# A nanobody against a secreted protein from Alphaproteobacteria

The target is a secreted protein from Alphaproteobacteria, or possibly one domain of it.

Target sequence: MIELFFVACLLTDPQACTDHSLLFEEQNGLFTCMLQGQNELARWSQTHPTVQVREWKCRYADQDERKA

Starting nanobody, numbered sequentially along the chain: QVQLQESGGGLVAAGGSLRLSCAASGNTSGIEETGWYRQAPGKERELVASINKYGTIYYADSVKGRFTISRDNAKNTVYLAMASLKPEDTAVYYCAAIVPLDEPPPGVPALNAIYWGQGTQVTVSS

Predicted structure:
Amino acid sequence: MIELFFVACLLTDPQACTDHSLLFEEQNGLFTCMLQGQNELARWSQTHPTVQVREWKCRYADQDERKA
Amino acid sequence: QVQLQESGGGLVAAGGSLRLSCAASGNTSGIEETGWYRQAPGKERELVASINKYGTIYYADSVKGRFTISRDNAKNTVYLAMASLKPEDTAVYYCAAIVPLDEPPPGVPALNAIYWGQGTQVTVSS
């Protein structure tokens, strides 16, 4: 499972931001997410016209990042 | 910065074998995933195989069963062993590595970077 993690902020209030994730059952690791990420977020943004994506990254969703 | 140097390309008859190498130098400890791409003339670049830092491996359907990716951590080198080569495998093969970033670069909202090698030509004659 691959996570496209991103932060989206209101166009009318750029300090009002929320964290988002799109999950993919990609078998080809991070490369597809890295190369297609901007396109995926553009598609997401078409259905969320009040926000703008500020930053994003691709990571494995099955990593246990909460154990630290 | 990570630098990638491909080697092992060349001309081979159909049914033959080649082994590509991708030697990484620089700040290699941060590499999340290394992979091989290929681009044939007039075609889009396609992912062929990849291996991540946990050892998880991916192959494109078109090469599955014929190509093998492996890694030598002592040499910071990733290999692509190519067997049963077909004329359709003719392409420039690129090594690529994915590295996380602490801060996005100016004007680029991504917190990962891809580093690419210069490419090595593989030509399979019929």

Every structure and outcome described here came from computational prediction, and none from laboratory measurement.

## CDR2 and position 112

The first design, N52E/N112Q, was predicted to be advantageous. In CDR2, E52 gave up the asparagine's hydrogen bond to target Y60 but still lay against that ring, and its negative charge formed a salt bridge with target R66. In CDR3, the longer Q112 kept the contacts with target M34 and K57 and the hydrogen bond to the C58 backbone, and added packing against C58. Either mutation could account for the gain. This design became the template, the best so far and the basis for subsequent mutations.

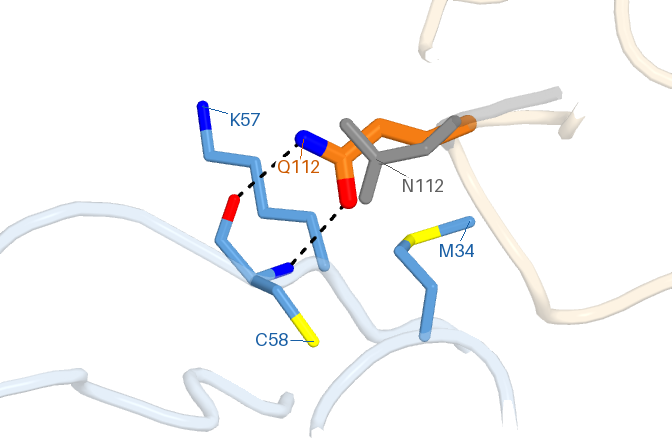
N112Q beside target M34, K57 and C58, with the old side chain in gray, the new one in orange and target residues in blue. Each close-up shows one of several predicted models, with close polar atoms joined by dashes; a bond that most other predictions lack is treated as absent in the text.

E52I/Y58H, both in CDR2, gave a large predicted loss, and no reliable binding pose emerged. Isoleucine could not have maintained the salt bridge to target R66, while histidine offered a smaller ring where the tyrosine had rested on target Q27 and N28. Both were plausible causes, and the template was retained.

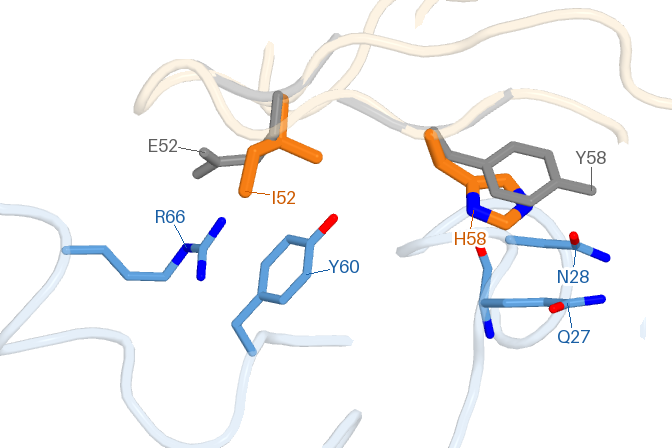
Y58H and E52I overlaid on the template's pose, with target Q27, N28, Y60 and R66.

Predicted affinity decreased with A110S/Q112N in CDR3. S110 still touched target W56, although it brought a polar hydroxyl to a largely nonpolar ring. N112 preserved the backbone hydrogen bond but no longer packed against target C58. This was consistent with a benefit from glutamine's extra methylene, but the serine may also have contributed. Neither mutation was kept.

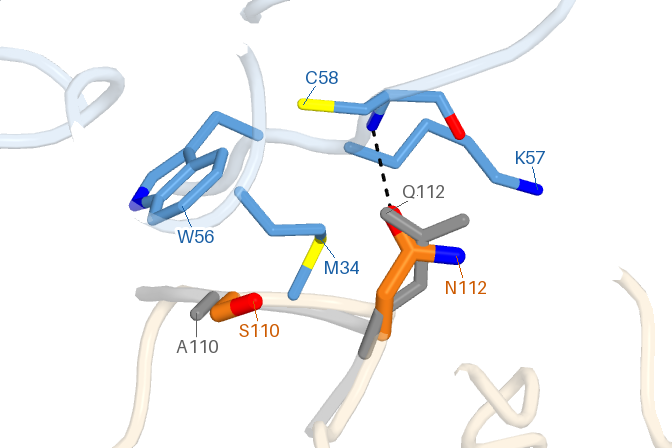
Q112N and A110S with target M34, W56, K57 and C58.

## CDR1 and the length of CDR3

E32L/P109I produced a predicted gain and became the new template. Position 32, in CDR1, only grazed target L30 before and after the change. In CDR3, I109 retained the proline's packing and backbone hydrogen bond with target W56 and also reached V53 and R54. Broader nonpolar coverage of this target strand was a likely explanation, though the two mutations were never separated.

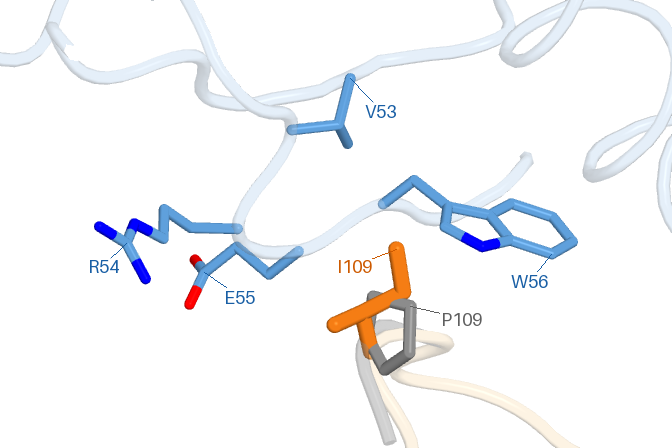
P109I alongside target V53, R54, E55 and W56.

The CDR3 pair A110V/Q112Y was predicted to be severely damaging and was discarded. The model could not place the nanobody with confidence. Valine added branching where alanine had met target W56, and tyrosine put a rigid ring where glutamine had fitted among target M34, K57 and C58. Crowding at either site could have been responsible.

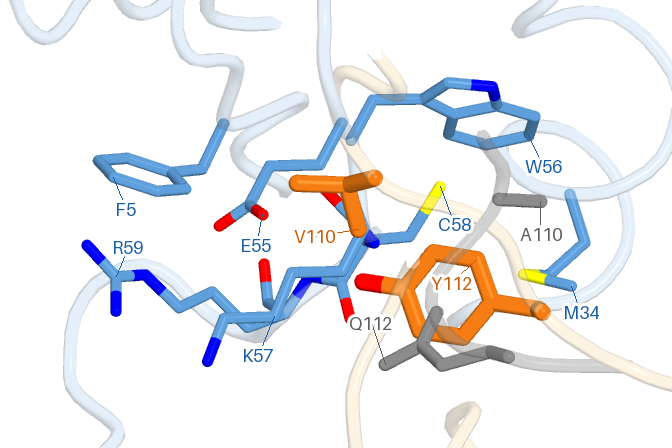
Q112Y and A110V superimposed on the template's pose, with target residues including M34, W56, K57 and C58.

E103R was predicted to be neutral, leaving the template unchanged. Neither side chain at this CDR3 position made lasting contact with the target, which probably explained why even a charge reversal mattered so little.

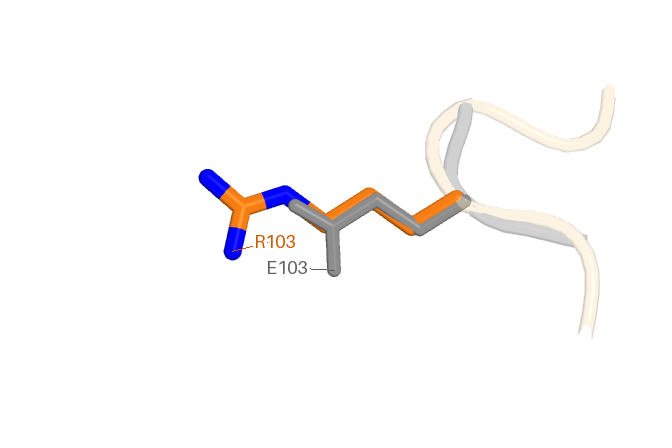
E103R, with no target residue close enough to be drawn.

Predicted affinity was likewise about the same with P100A/V108S. Both CDR3 positions stayed clear of the target, and the loop apparently accommodated the loss of a rigid proline and a nonpolar valine. The pair was not carried forward.

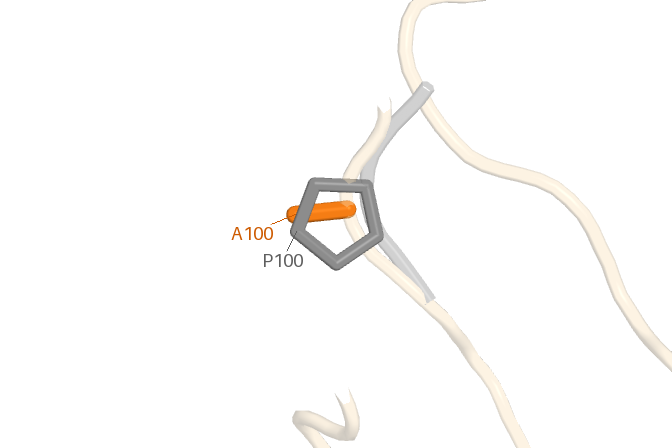
P100A, shown without target residues because none lies nearby.

Q112D/A113W, at adjacent CDR3 positions, made a much poorer predicted binder and was rejected. D112 still touched target M34 and formed a salt bridge with K57, but lost both the packing and the backbone hydrogen bond at C58. W113, like the alanine before it, only brushed target M34, so its bulk added no useful contact. The new charge pair evidently did not offset the combined cost.

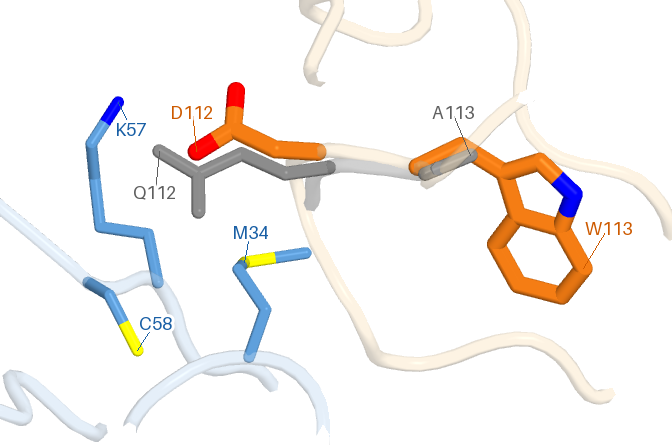
Q112D and A113W near target M34, K57 and C58.

The single CDR3 mutation L111F was predicted to be deleterious. Leucine had lain across target E55, W56 and K57. Phenylalanine preserved the backbone hydrogen bond with W56 but packed only against E55, suggesting that a flat ring followed this strand less well than a branched aliphatic chain. The template kept its leucine.

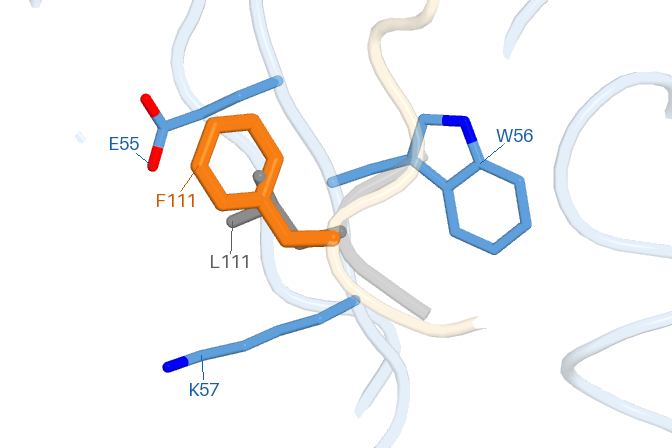
L111F against target E55, W56 and K57.

## The CDR2 flank and the CDR3 loop

With I57T in CDR2, predicted affinity increased, and this design became the template. Neither isoleucine nor threonine touched the target consistently. The neighboring binder residue Y58, however, gained packing against target Y60 and a hydrogen bond to R66. The smaller, more polar threonine may therefore have acted indirectly, letting this part of CDR2 settle more favorably.

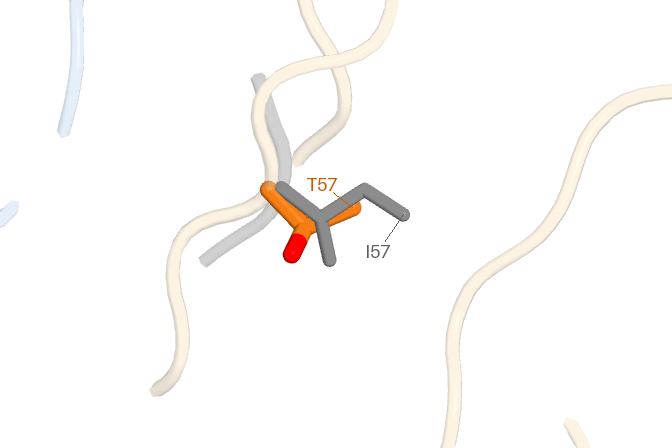
I57T, with no target residue within drawing range.

A large predicted loss followed A110Y/Q112I in CDR3, which yielded no dependable pose and was set aside. Tyrosine demanded far more room beside target W56 than alanine had, and isoleucine lacked the amide with which glutamine could hydrogen-bond to the target C58 backbone. Their individual effects remained unknown.

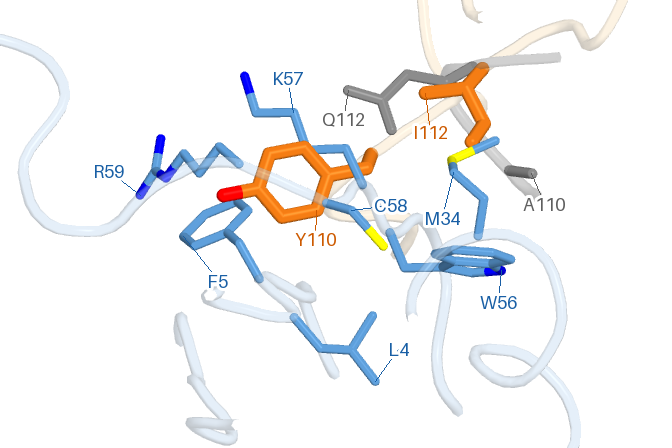
Q112I and A110Y laid onto the template's pose, with target residues including M34, W56, K57 and C58.

P105L/V108S was predicted to be tolerated, with no gain, and was not adopted. Neither CDR3 position engaged the target. Binder L111 nevertheless lost its packing against target W56 and K57. The same contacts had disappeared with L111F, so their loss alone probably did not explain the cost of phenylalanine.

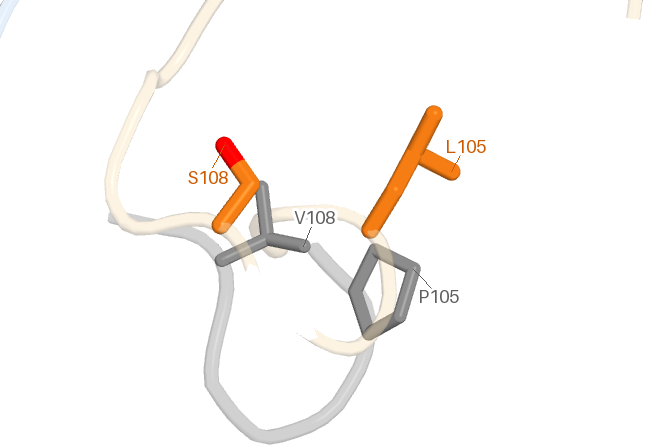
P105L and V108S, with no target residue near enough to appear.

S50Y/A113W, spanning CDR2 and CDR3, was predicted to be strongly deleterious. The small serine had sat against target F31. Tyrosine instead packed on target N28 and G29 and hydrogen-bonded to the backbones of Q27 and G29. Meanwhile binder Y58 lost contact with target N28 and G29, and framework Y37 with target L35, suggesting that the new ring displaced established interactions. W113 again hardly met target M34, but it had now appeared in two large predicted losses and could have shared the blame. The template stood.

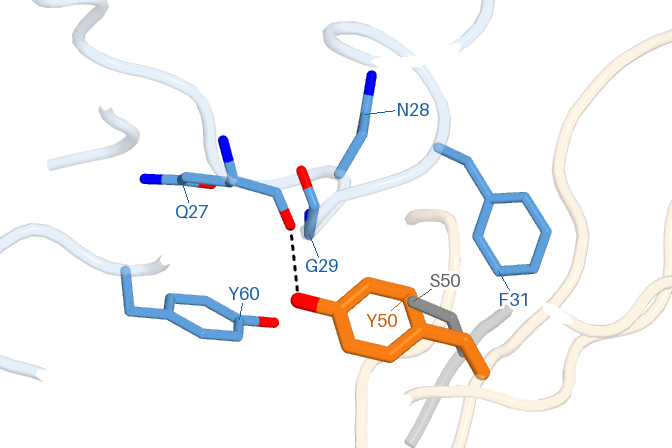
S50Y among target Q27, N28, G29, F31 and Y60.

P100A on its own was predicted to be neutral and was left out. As before, this CDR3 position made no steady target contact. Binder Y58 slipped away from target N28, apparently at little cost.

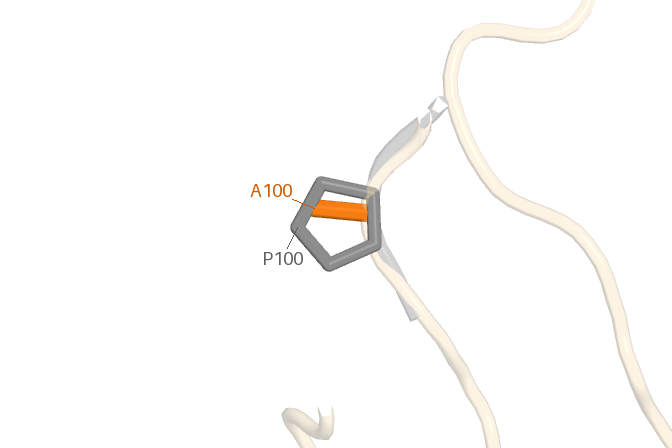
P100A in close-up, with no target residue near enough to show.

## Positions across the three loops

G30S in CDR1 brought neither a predicted gain nor a loss, so the template kept glycine. Neither residue met the target consistently, and the loop seemed to have room for a small side chain.

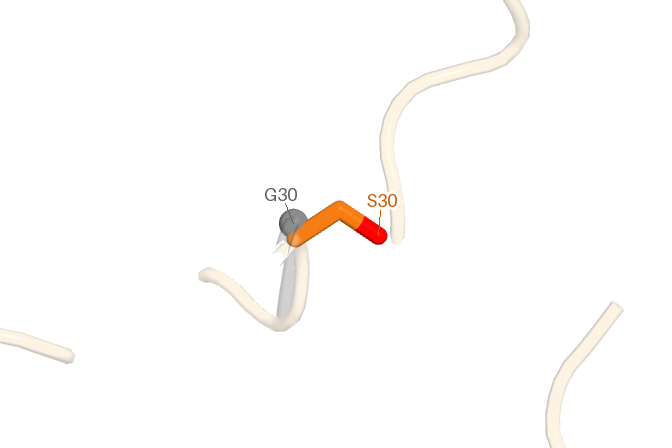
G30S, with no target residue in range.

The CDR3 design I98V/L111F was a poorer predicted binder and was dropped. Although one carbon smaller than isoleucine, V98 still contacted target L30, F31 and M34, and binder L32 gained packing against target L30. F111 again kept its backbone hydrogen bond but packed only on target E55. Since L111F alone had been unfavorable, it could account for this result without any penalty from valine.

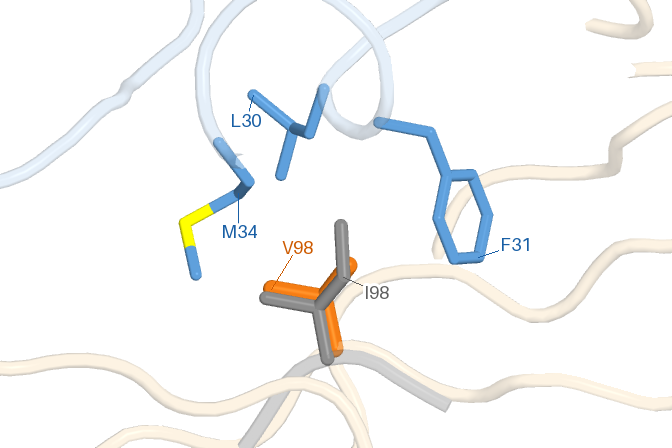
I98V facing target L30, F31 and M34.

Predicted affinity fell sharply with E52D/Q112R, and no convincing complex was obtained. In CDR2, aspartate retained the negative charge but had less reach toward target R66. In CDR3, arginine brought extra length and a positive charge to a site bordered by target M34 and K57. Poor reach, crowding or repulsion might each have contributed, and neither mutation was retained.

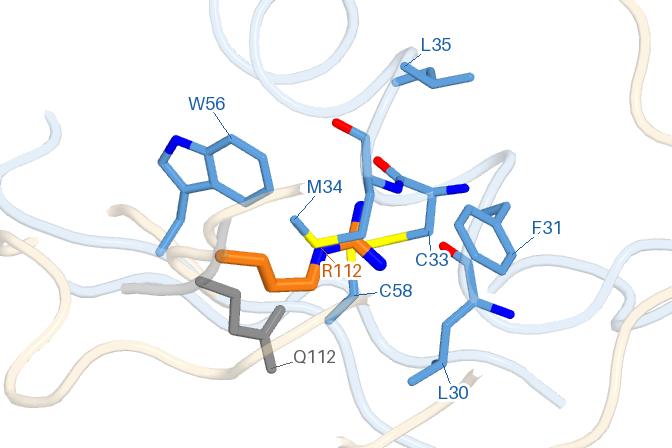
Q112R overlaid on the template's pose, with target residues including F31, M34, W56 and C58.

T56D/A110W was predicted to be highly damaging and was also rejected. In CDR2, threonine had hydrogen-bonded to target R66, whereas aspartate made no stable contact despite its complementary charge. In CDR3, W110 still lay against target W56. Elsewhere, binder Y58 lost its hydrogen bond to target R66, binder Y54 left target K67, and binder I109 left target V53. Losses in both loops suggested a shifted fit, which either mutation could have caused.

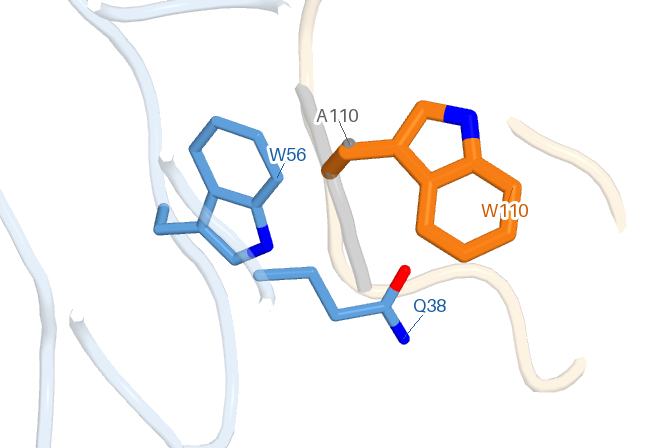
A110W with target Q38 and W56.

## The complete interface

The best design overall was the template carrying E32L/N52E/I57T/P109I/N112Q. It was a far better predicted binder than the starting nanobody, and its interface was modelled with confidence.

Final sequence: QVQLQESGGGLVAAGGSLRLSCAASGNTSGILETGWYRQAPGKERELVASIEKYGTTYYADSVKGRFTISRDNAKNTVYLAMASLKPEDTAVYYCAAIVPLDEPPPGVIALQAIYWGQGTQVTVSS

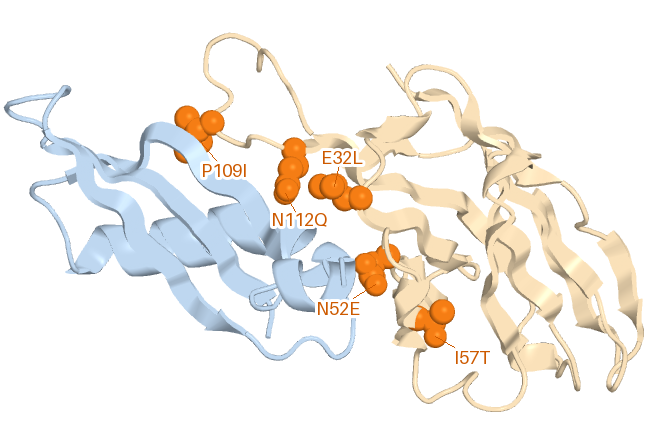
The whole final complex, with the target in pale blue, the binder in pale orange and side chains that differ from the start as orange spheres.

The predictions favored nonpolar coverage of the target's helical patch at L30, F31, M34 and L35. Binder Y37, L47, A96, I98 and I114 supplied it, with the small S50 beside target F31. Binder E33 added hydrogen bonds to target Y60 and the L30 backbone. Most of these positions were never varied, so their importance was inferred from contacts.

Along target V53 to C58, the favored arrangement was backbone pairing with W56, supported by aliphatic side chains at binder 109 and 111, a small alanine at 110, and a glutamine at 112 that reached C58. Around target Y60 and R66, it was glutamate at binder 52, hydrogen-bonding threonine and tyrosine at 56 and 58, and threonine at the neighboring position 57. Binder positions 30, 100, 103, 105 and 108 tolerated the substitutions tried.

The predictions argued most directly against phenylalanine at binder 111. They also disfavored designs that enlarged 50, 110 or 113, placed aspartate at 56, or replaced E52, Y58 or Q112, although all of that evidence came from paired mutations. Overall, they favored modest extensions of existing contacts over added bulk or a new charge pair that came at the expense of an established hydrogen bond to the target's backbone.